Mutational analysis of a minibinder against a PTS sugar transporter subunit IIA

An arginine at the end of a helix marks the binding site on PTS sugar transporter subunit IIA from Lactococcus formosensis, the target of an 83-residue minibinder. All structures and binding effects described here come from computational prediction, not laboratory testing.

Target sequence: MIACIVTGHGGFSLGLKDALEMIAGPQELFEAIPFTKDEKVEAFELKLAEAVKNLTEQADGLLIFTDLKGGTPFKIAMPHAIRQENTIVLTGTNLPALIESIGSRLMTDNVENLAHALRISPECQLEVVQLDTAQEEVIDSGGI

Starting binder sequence: SREEIRKILRTMIRKMAKMLGNEEQFKILVDAAIMESEEMAREVDSEDIKEFLEMLKEIRKYVGKDEKKMREAFQRLSDRFMN

Predicted complex (target, then binder):
């Protein structure tokens, strides 16, 4: 099974894991690691490293969901991804991505395949909800 | 151990190599590799880590500035550590 960490600023990770579990129930090998307002980076680094070590010992791969590219959670996560063959960092995380990840990780033990599936999933993208609009023209040949 | 260190260095090379065609992602990976190698150098006195780090800094010098020189520097890194 592929393990997951969700990490981000403040309550990002805790709120997303809470919402995920409200929808899908408790998830094994799925940890929320917050970078809190008053926390020193060194303390966060140790907290993340401990979670990475623990989950990597129990899983075939690790997927680390981060909030913002270039933020502290992302920067501290990336060394784990570069040094560990089966560890990947994702950024720009939202709730649909987490929901899809828990289903999709049951179907593969390959972390690269899982990350790719999430990356290309239309369900993980923001969507502009279209309201009814008048169309100027619809090409209709009368149904051949 | 020395073998464990070299295994980690090879993993870093493989991961960077996959992104050679994507300048933004490659830069992110090179920066991550530098950061990890600096941490490893603080923990372990290893000539392999020191040499790897120096070669990473040379690669980083050319990312986004001279793709040909960047690729030549990356090839030297790969040739040095992948065998």

That arginine, R83, lies between helical I82 and the loop residues Q84 and E85. From binder helix 1, I8, T11 and M12 pack against it, while K15 hydrogen bonds to the neighboring target backbone. Binder R14 and K18 form salt bridges with target E85 and E112. On helix 2, binder E36 pairs with target R83, and binder E24 with target K69. Each mutant is compared with the parent sequence, the best design up to that point, and all mutations are in the binder.

For M12I/E36D, the predicted outcome is a large loss of affinity. Branched I12 still packs on target I82 but no longer reaches R83. D36 keeps the salt bridge to R83, and binder M40 gains contact with that arginine. Shorter reach at either position may be responsible, and the parent sequence is retained.

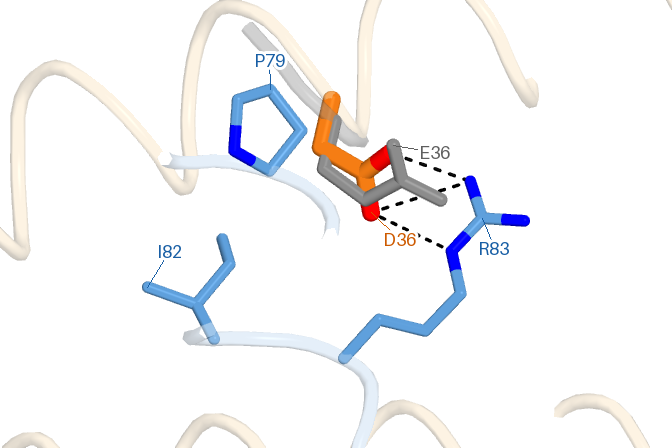
E36D beside target P79, I82 and R83, with the old side chain gray, the new one orange and target residues blue. Each close-up shows one of several predicted models, with close polar atoms joined by dashes; a bond that most other predictions lack is treated as absent in the text.

When T11V/S78R is introduced into the parent sequence, predicted binding is essentially unchanged. Valine replaces the threonine hydroxyl with a methyl group, keeping contact with target R83 and Q84 but not E85. Binder position 78, on helix 4, has no stable target contact before or after. Neither mutation is kept.

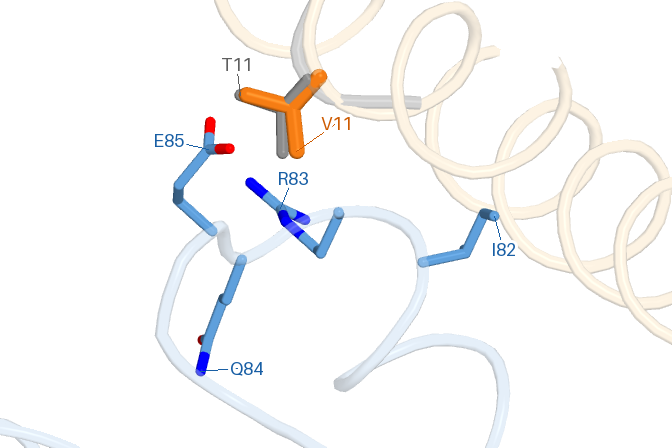
T11V with target I82, R83, Q84 and E85.

T11V/L29A makes the design a stronger binder in the prediction. V11 again packs on target R83 and Q84, while A29 on helix 2 only grazes target I82, which leucine had packed against. Since T11V brought no gain alongside S78R, relief of crowding at position 29 is plausible, although L29A is not tested alone. This mutant becomes the parent sequence.

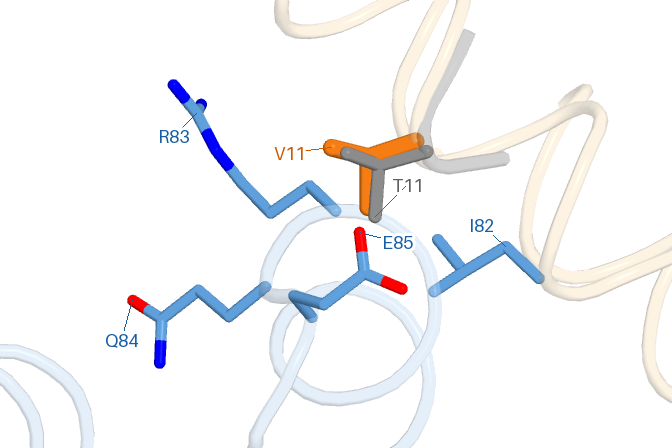
T11V beside target residues I82 through E85.

The M12I/A32V mutant is predicted to lose much of its affinity. I12 again misses target R83, and V32 adds P79 to the alanine's contacts with M78 and I82. Binder R14 and K18 gain packing on their salt-bridge partners, but binder K15, I28 and M35 stop packing on target E85, M78 and P79, respectively. The bulkier valine may displace helix 2, though M12I could also explain the loss.

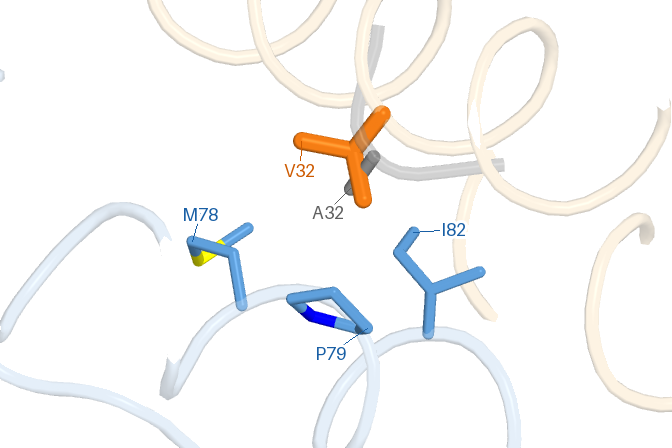
A32V with target M78, P79 and I82.

One would expect S37V/V44E to bind about as tightly as the parent sequence. Neither position 37 on helix 2 nor position 44 in the following loop makes a lasting target contact, before or after mutation. Binder V11 picks up packing on target E85 without evident benefit, and the mutant is set aside.

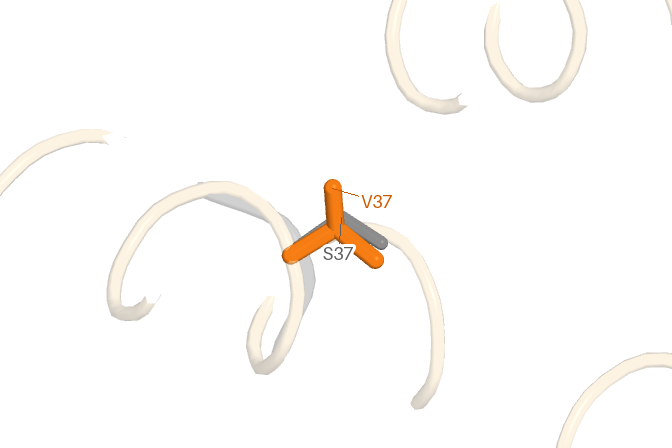
S37V, with no target residue close enough to be drawn.

For M19Q/V44E, predicted binding improves. Both mutations replace hydrophobic side chains with polar ones, at position 19 on helix 1 and in the loop, and neither site is in stable contact with the target. Binder E36 gains packing on target I82, but the contacts offer little explanation. V44E gave no gain with S37V, which points tentatively to M19Q. Both mutations are carried forward.

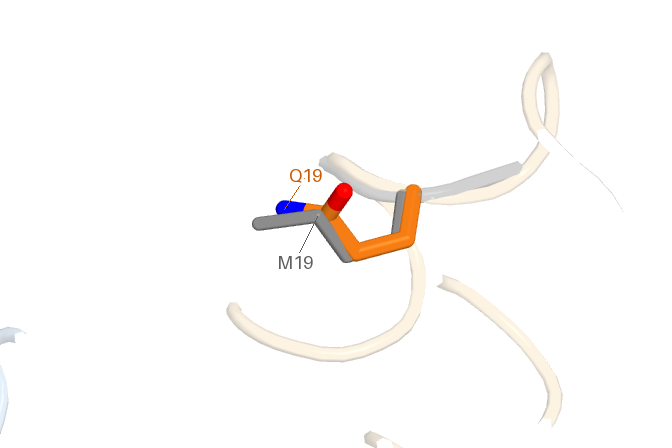
M19Q, with no target residue near enough to show.

The predicted outcome for A29E/E36Q is a large loss of affinity. The mutant cannot be placed reliably on the target, so its contacts are unknown. Q36 lacks the charge that paired with target R83, and E29 would bring a carboxylate close to hydrophobic target I82. Either change could disrupt the interface.

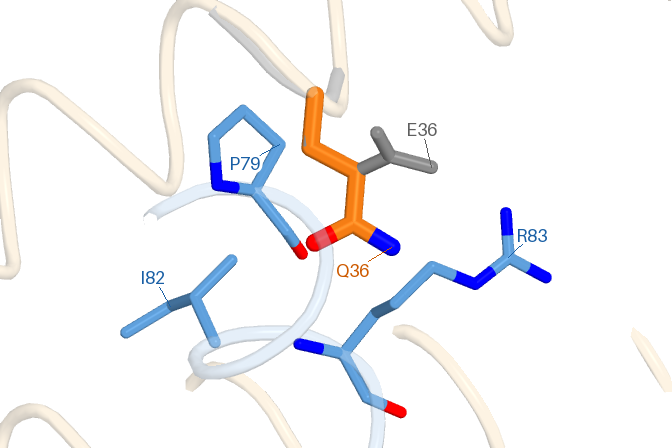
E36Q laid onto the parent's pose, with target P79, I82 and R83.

With E39R/M70K introduced, modelled binding is improved. E39 on helix 2 lay near the like-charged target E45 in the starting design, but has no persistent contact in the current parent sequence. R39 sits near another like charge, target R83, and position 70 on helix 4 has no stable target contact with either side chain. These contacts do not account for the gain. The mutant becomes the parent sequence.

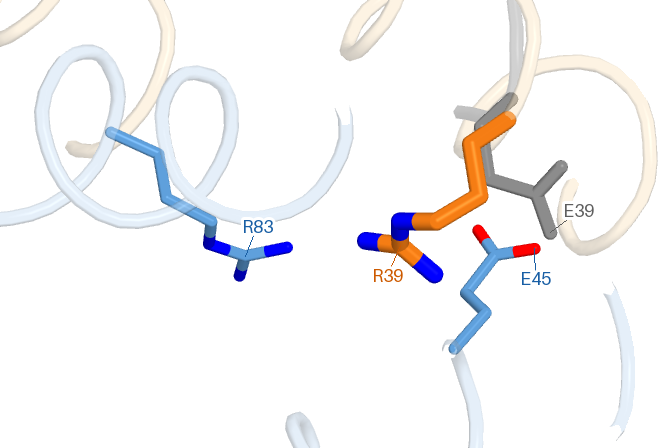
E39R with target E45 and R83.

V11L/E36Q leaves the design a weaker binder by prediction. L11 extends its packing to target E85, and Q36 packs on P79, I82 and R83 but forms no salt bridge. Binder M12 loses contact with R83, and binder K15 loses its hydrogen bond to the target T87 backbone. The added packing apparently cannot compensate for these losses.

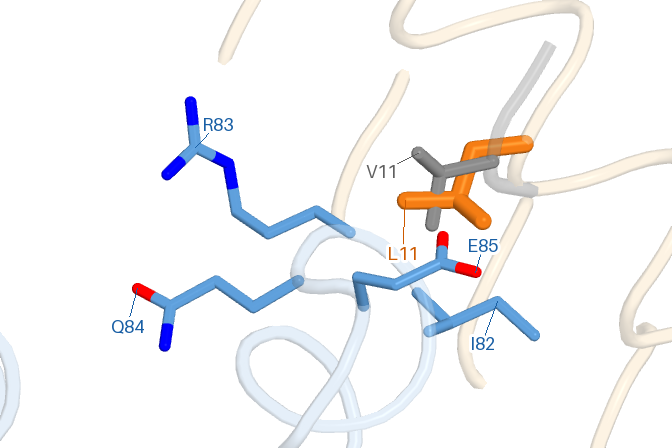
V11L with target I82, R83, Q84 and E85.

The V11G/A33K mutant suffers a large predicted loss of affinity, and no dependable bound structure emerges. Glycine removes the side chain that packed on target R83 and Q84 and tends to destabilize helices. K33 puts a long, charged residue on helix 2 where alanine only brushed target I82. Their contributions cannot be separated.

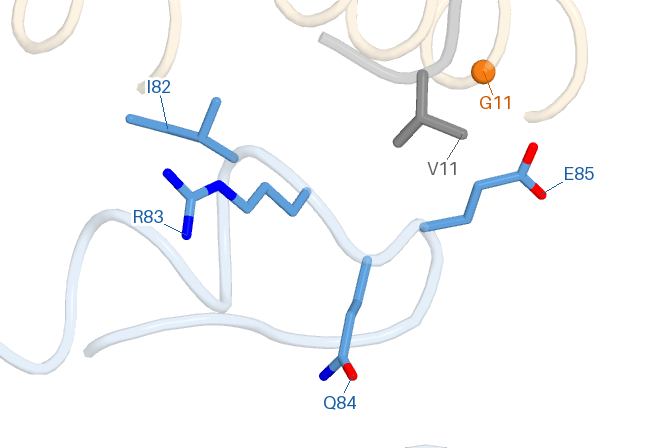
V11G beside target residues I82 through E85.

Compared with the parent sequence, R14L/A29K is expected to bind more weakly. L14 gives up the salt bridge with target E85 and finds no replacement contact. K29 packs on target I82, restoring the bulk that L29A had removed. The missing charge pair, crowding at position 29, or both may underlie the decline.

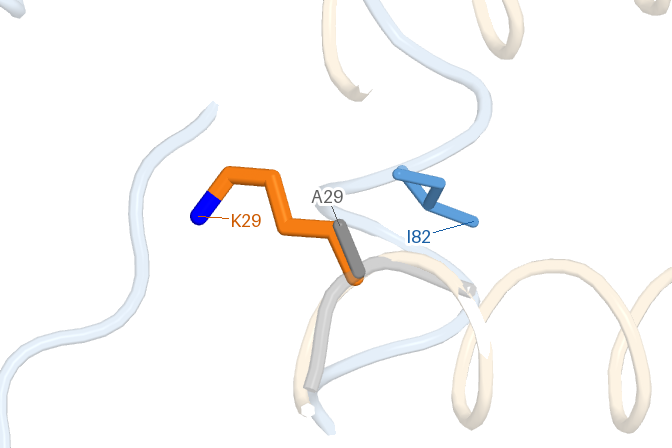
A29K with target I82.

For V11E/M35L, predicted binding deteriorates sharply. E11 packs on target R83, Q84 and E85, but brings its negative charge close to E85. The salt bridge from binder R14 disappears, as do the hydrogen bonds from binder K15 to the E85 and T87 backbone. On helix 2, L35 barely reaches target K75 and P79, whereas methionine packed on both and on I76. Charge repulsion and lost packing may each contribute.

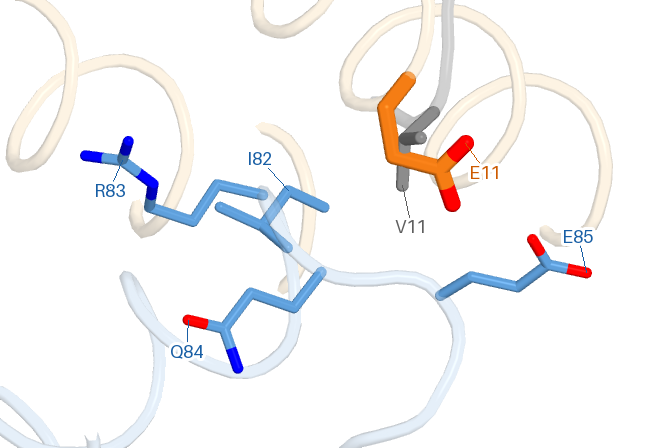
V11E with target I82, R83, Q84 and E85.

For V11F/R39K, the prediction is a large loss of affinity. F11 spreads across target I82 through E85, while K39 lies at the fringe of target E45. Binder M12 loses R83, binder R14 loses its salt bridge, and binder K15 loses its hydrogen bond to the target A81 backbone. The ring appears to gain contacts at its neighbors' expense, although R39K may share responsibility.

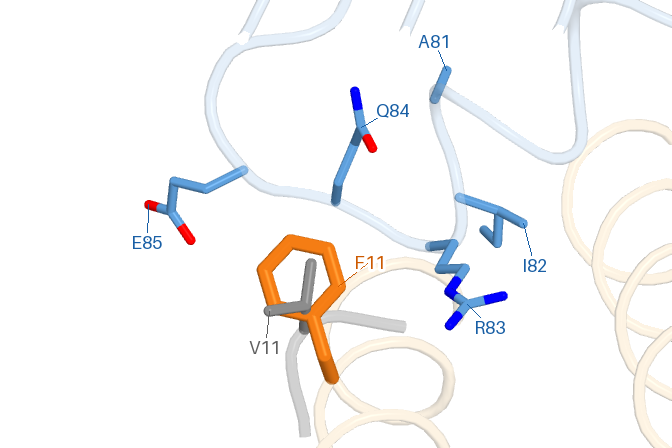
V11F with target A81, I82, R83, Q84 and E85.

When V11H/E24D is introduced, predicted binding is greatly weakened. The shorter D24 preserves the salt bridge with target K69, and H11 adds packing on E85 and a hydrogen bond to its backbone. However, binder M12 no longer packs on R83, binder R14 no longer pairs with E85, and binder K15 releases the T87 backbone. The resemblance to the L11 and F11 mutants suggests that position 11 has little spare room.

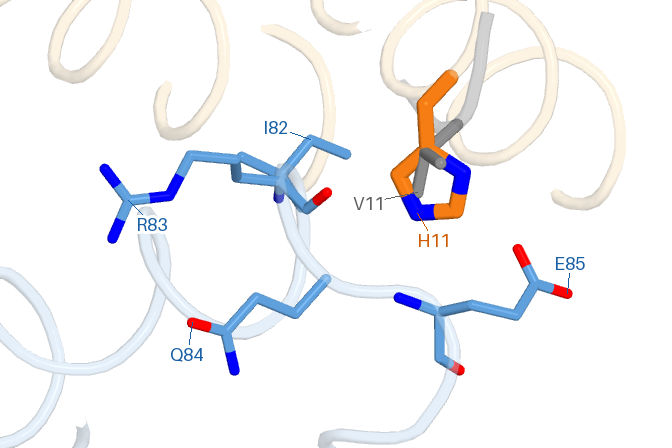
V11H beside target residues I82 through E85.

R14G/M16V yields a weaker predicted binder. G14 cannot form the salt bridge with target E85, while position 16 has only marginal contact with target I82 as either methionine or valine. Together with the R14L mutant, this supports a role for the charge pair, though both new residues may also make helix 1 less stable.

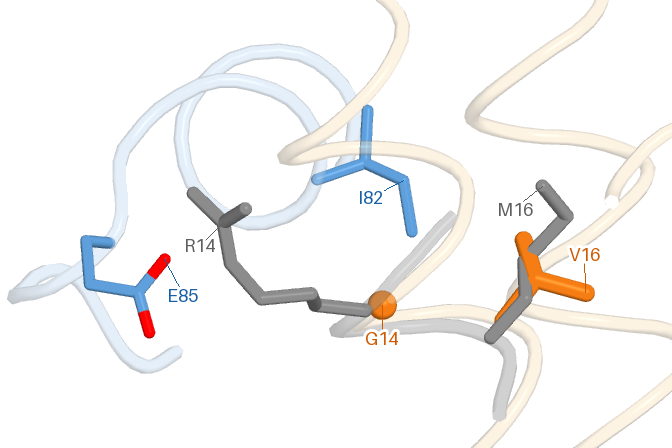
R14G/M16V with target I82 and E85.

The M16K/E36D mutant loses affinity heavily in the model, which settles on no reliable binding mode. K16 would introduce a charge beside hydrophobic target I82, and D36 shortens the side chain that meets target P79 and R83. Aspartate kept the salt bridge in M12I/E36D, so its loss cannot be assumed here.

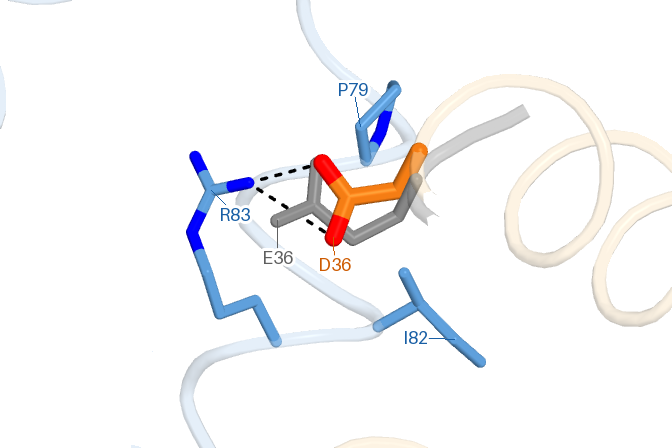
E36D with target P79, I82 and R83.

One would expect K15R/R39K to bind more weakly than the parent sequence. R15 keeps the hydrogen bonds to the backbone of target A81, E85 and T87 but loses that to Q84. K39 has no stable target contact, and binder V11 gains packing on E85. Lysine's compact ammonium group may fit this cluster of backbone carbonyls better than a flat guanidinium, though R39K is also present.

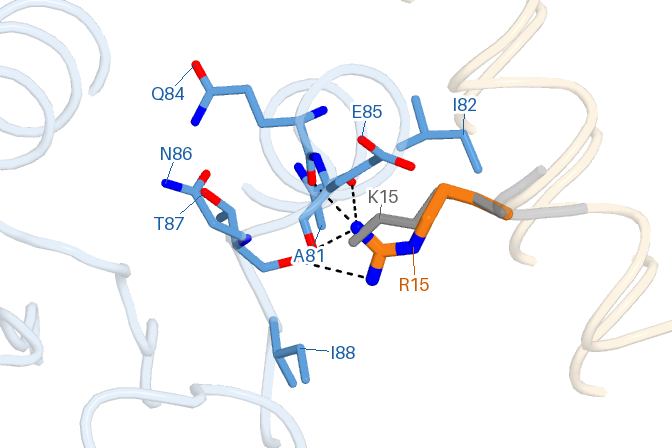
K15R with target A81, I82 and Q84 through I88.

For K15R/A29K, predicted binding deteriorates greatly. Here R15 bonds to the backbone of target A81, Q84 and T87 but loses both its hydrogen bond and its packing with E85, a residue that binder V11 now touches. K29 again packs on target I82. Arginine thus fails to reproduce the full lysine network in either mutant, and bulk at position 29 may add to the cost.

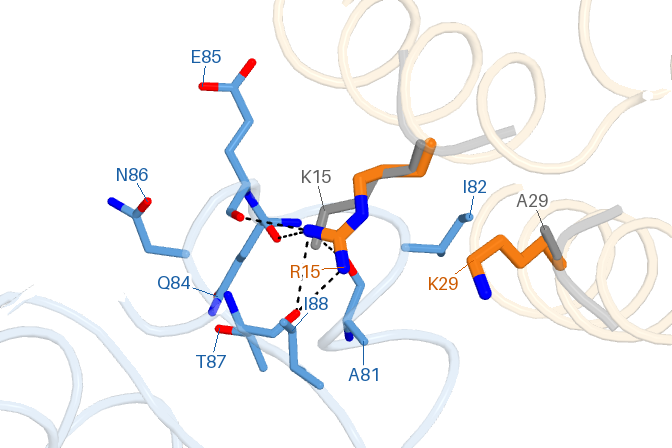
K15R/A29K with target A81, I82 and Q84 through I88.

The best design overall is the parent sequence established by E39R/M70K, which carries T11V/M19Q/L29A/E39R/V44E/M70K. It is predicted to bind far better than the starting design, and its interface is modelled with confidence.

Final binder sequence: SREEIRKILRVMIRKMAKQLGNEEQFKIAVDAAIMESERMAREEDSEDIKEFLEMLKEIRKYVGKDEKKKREAFQRLSDRFMN

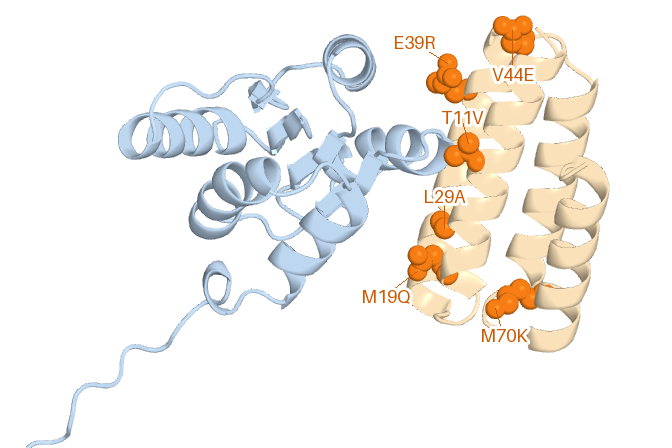
The final complex, with the target pale blue, the binder pale orange and side chains that differ from the start as orange spheres.

The predictions favor a binder that surrounds target I82 and R83 without crowding them. On helix 1, this means I8 against R83, a long, flexible methionine at 12 reaching both residues, and a compact valine or threonine at 11. Lysine at 15 engages the backbone of target A81, Q84, E85 and T87, while positive charges at 14 and 18 pair with target E85 and E112. On helix 2, the favored residues are glutamate at 36 for target R83, an acid at 24 for K69, isoleucine at 28 for F74 and M78, methionine at 35 for K75, I76 and P79, and alanine at 29, 32 and 33 beside I82. Q19, R39, E44 and K70 accompany predicted gains that direct contacts do not explain.

The predictions disfavor large, acidic or absent side chains at 11, isoleucine at 12, loss of the charge at 14, arginine at 15, a shorter or neutral residue at 36, and new charges beside target I82. Because every mutant carries a pair of changes, these individual preferences remain inferences. Added contacts repeatedly fail to improve predicted binding when the existing salt bridges, backbone hydrogen bonds or packing are lost in exchange.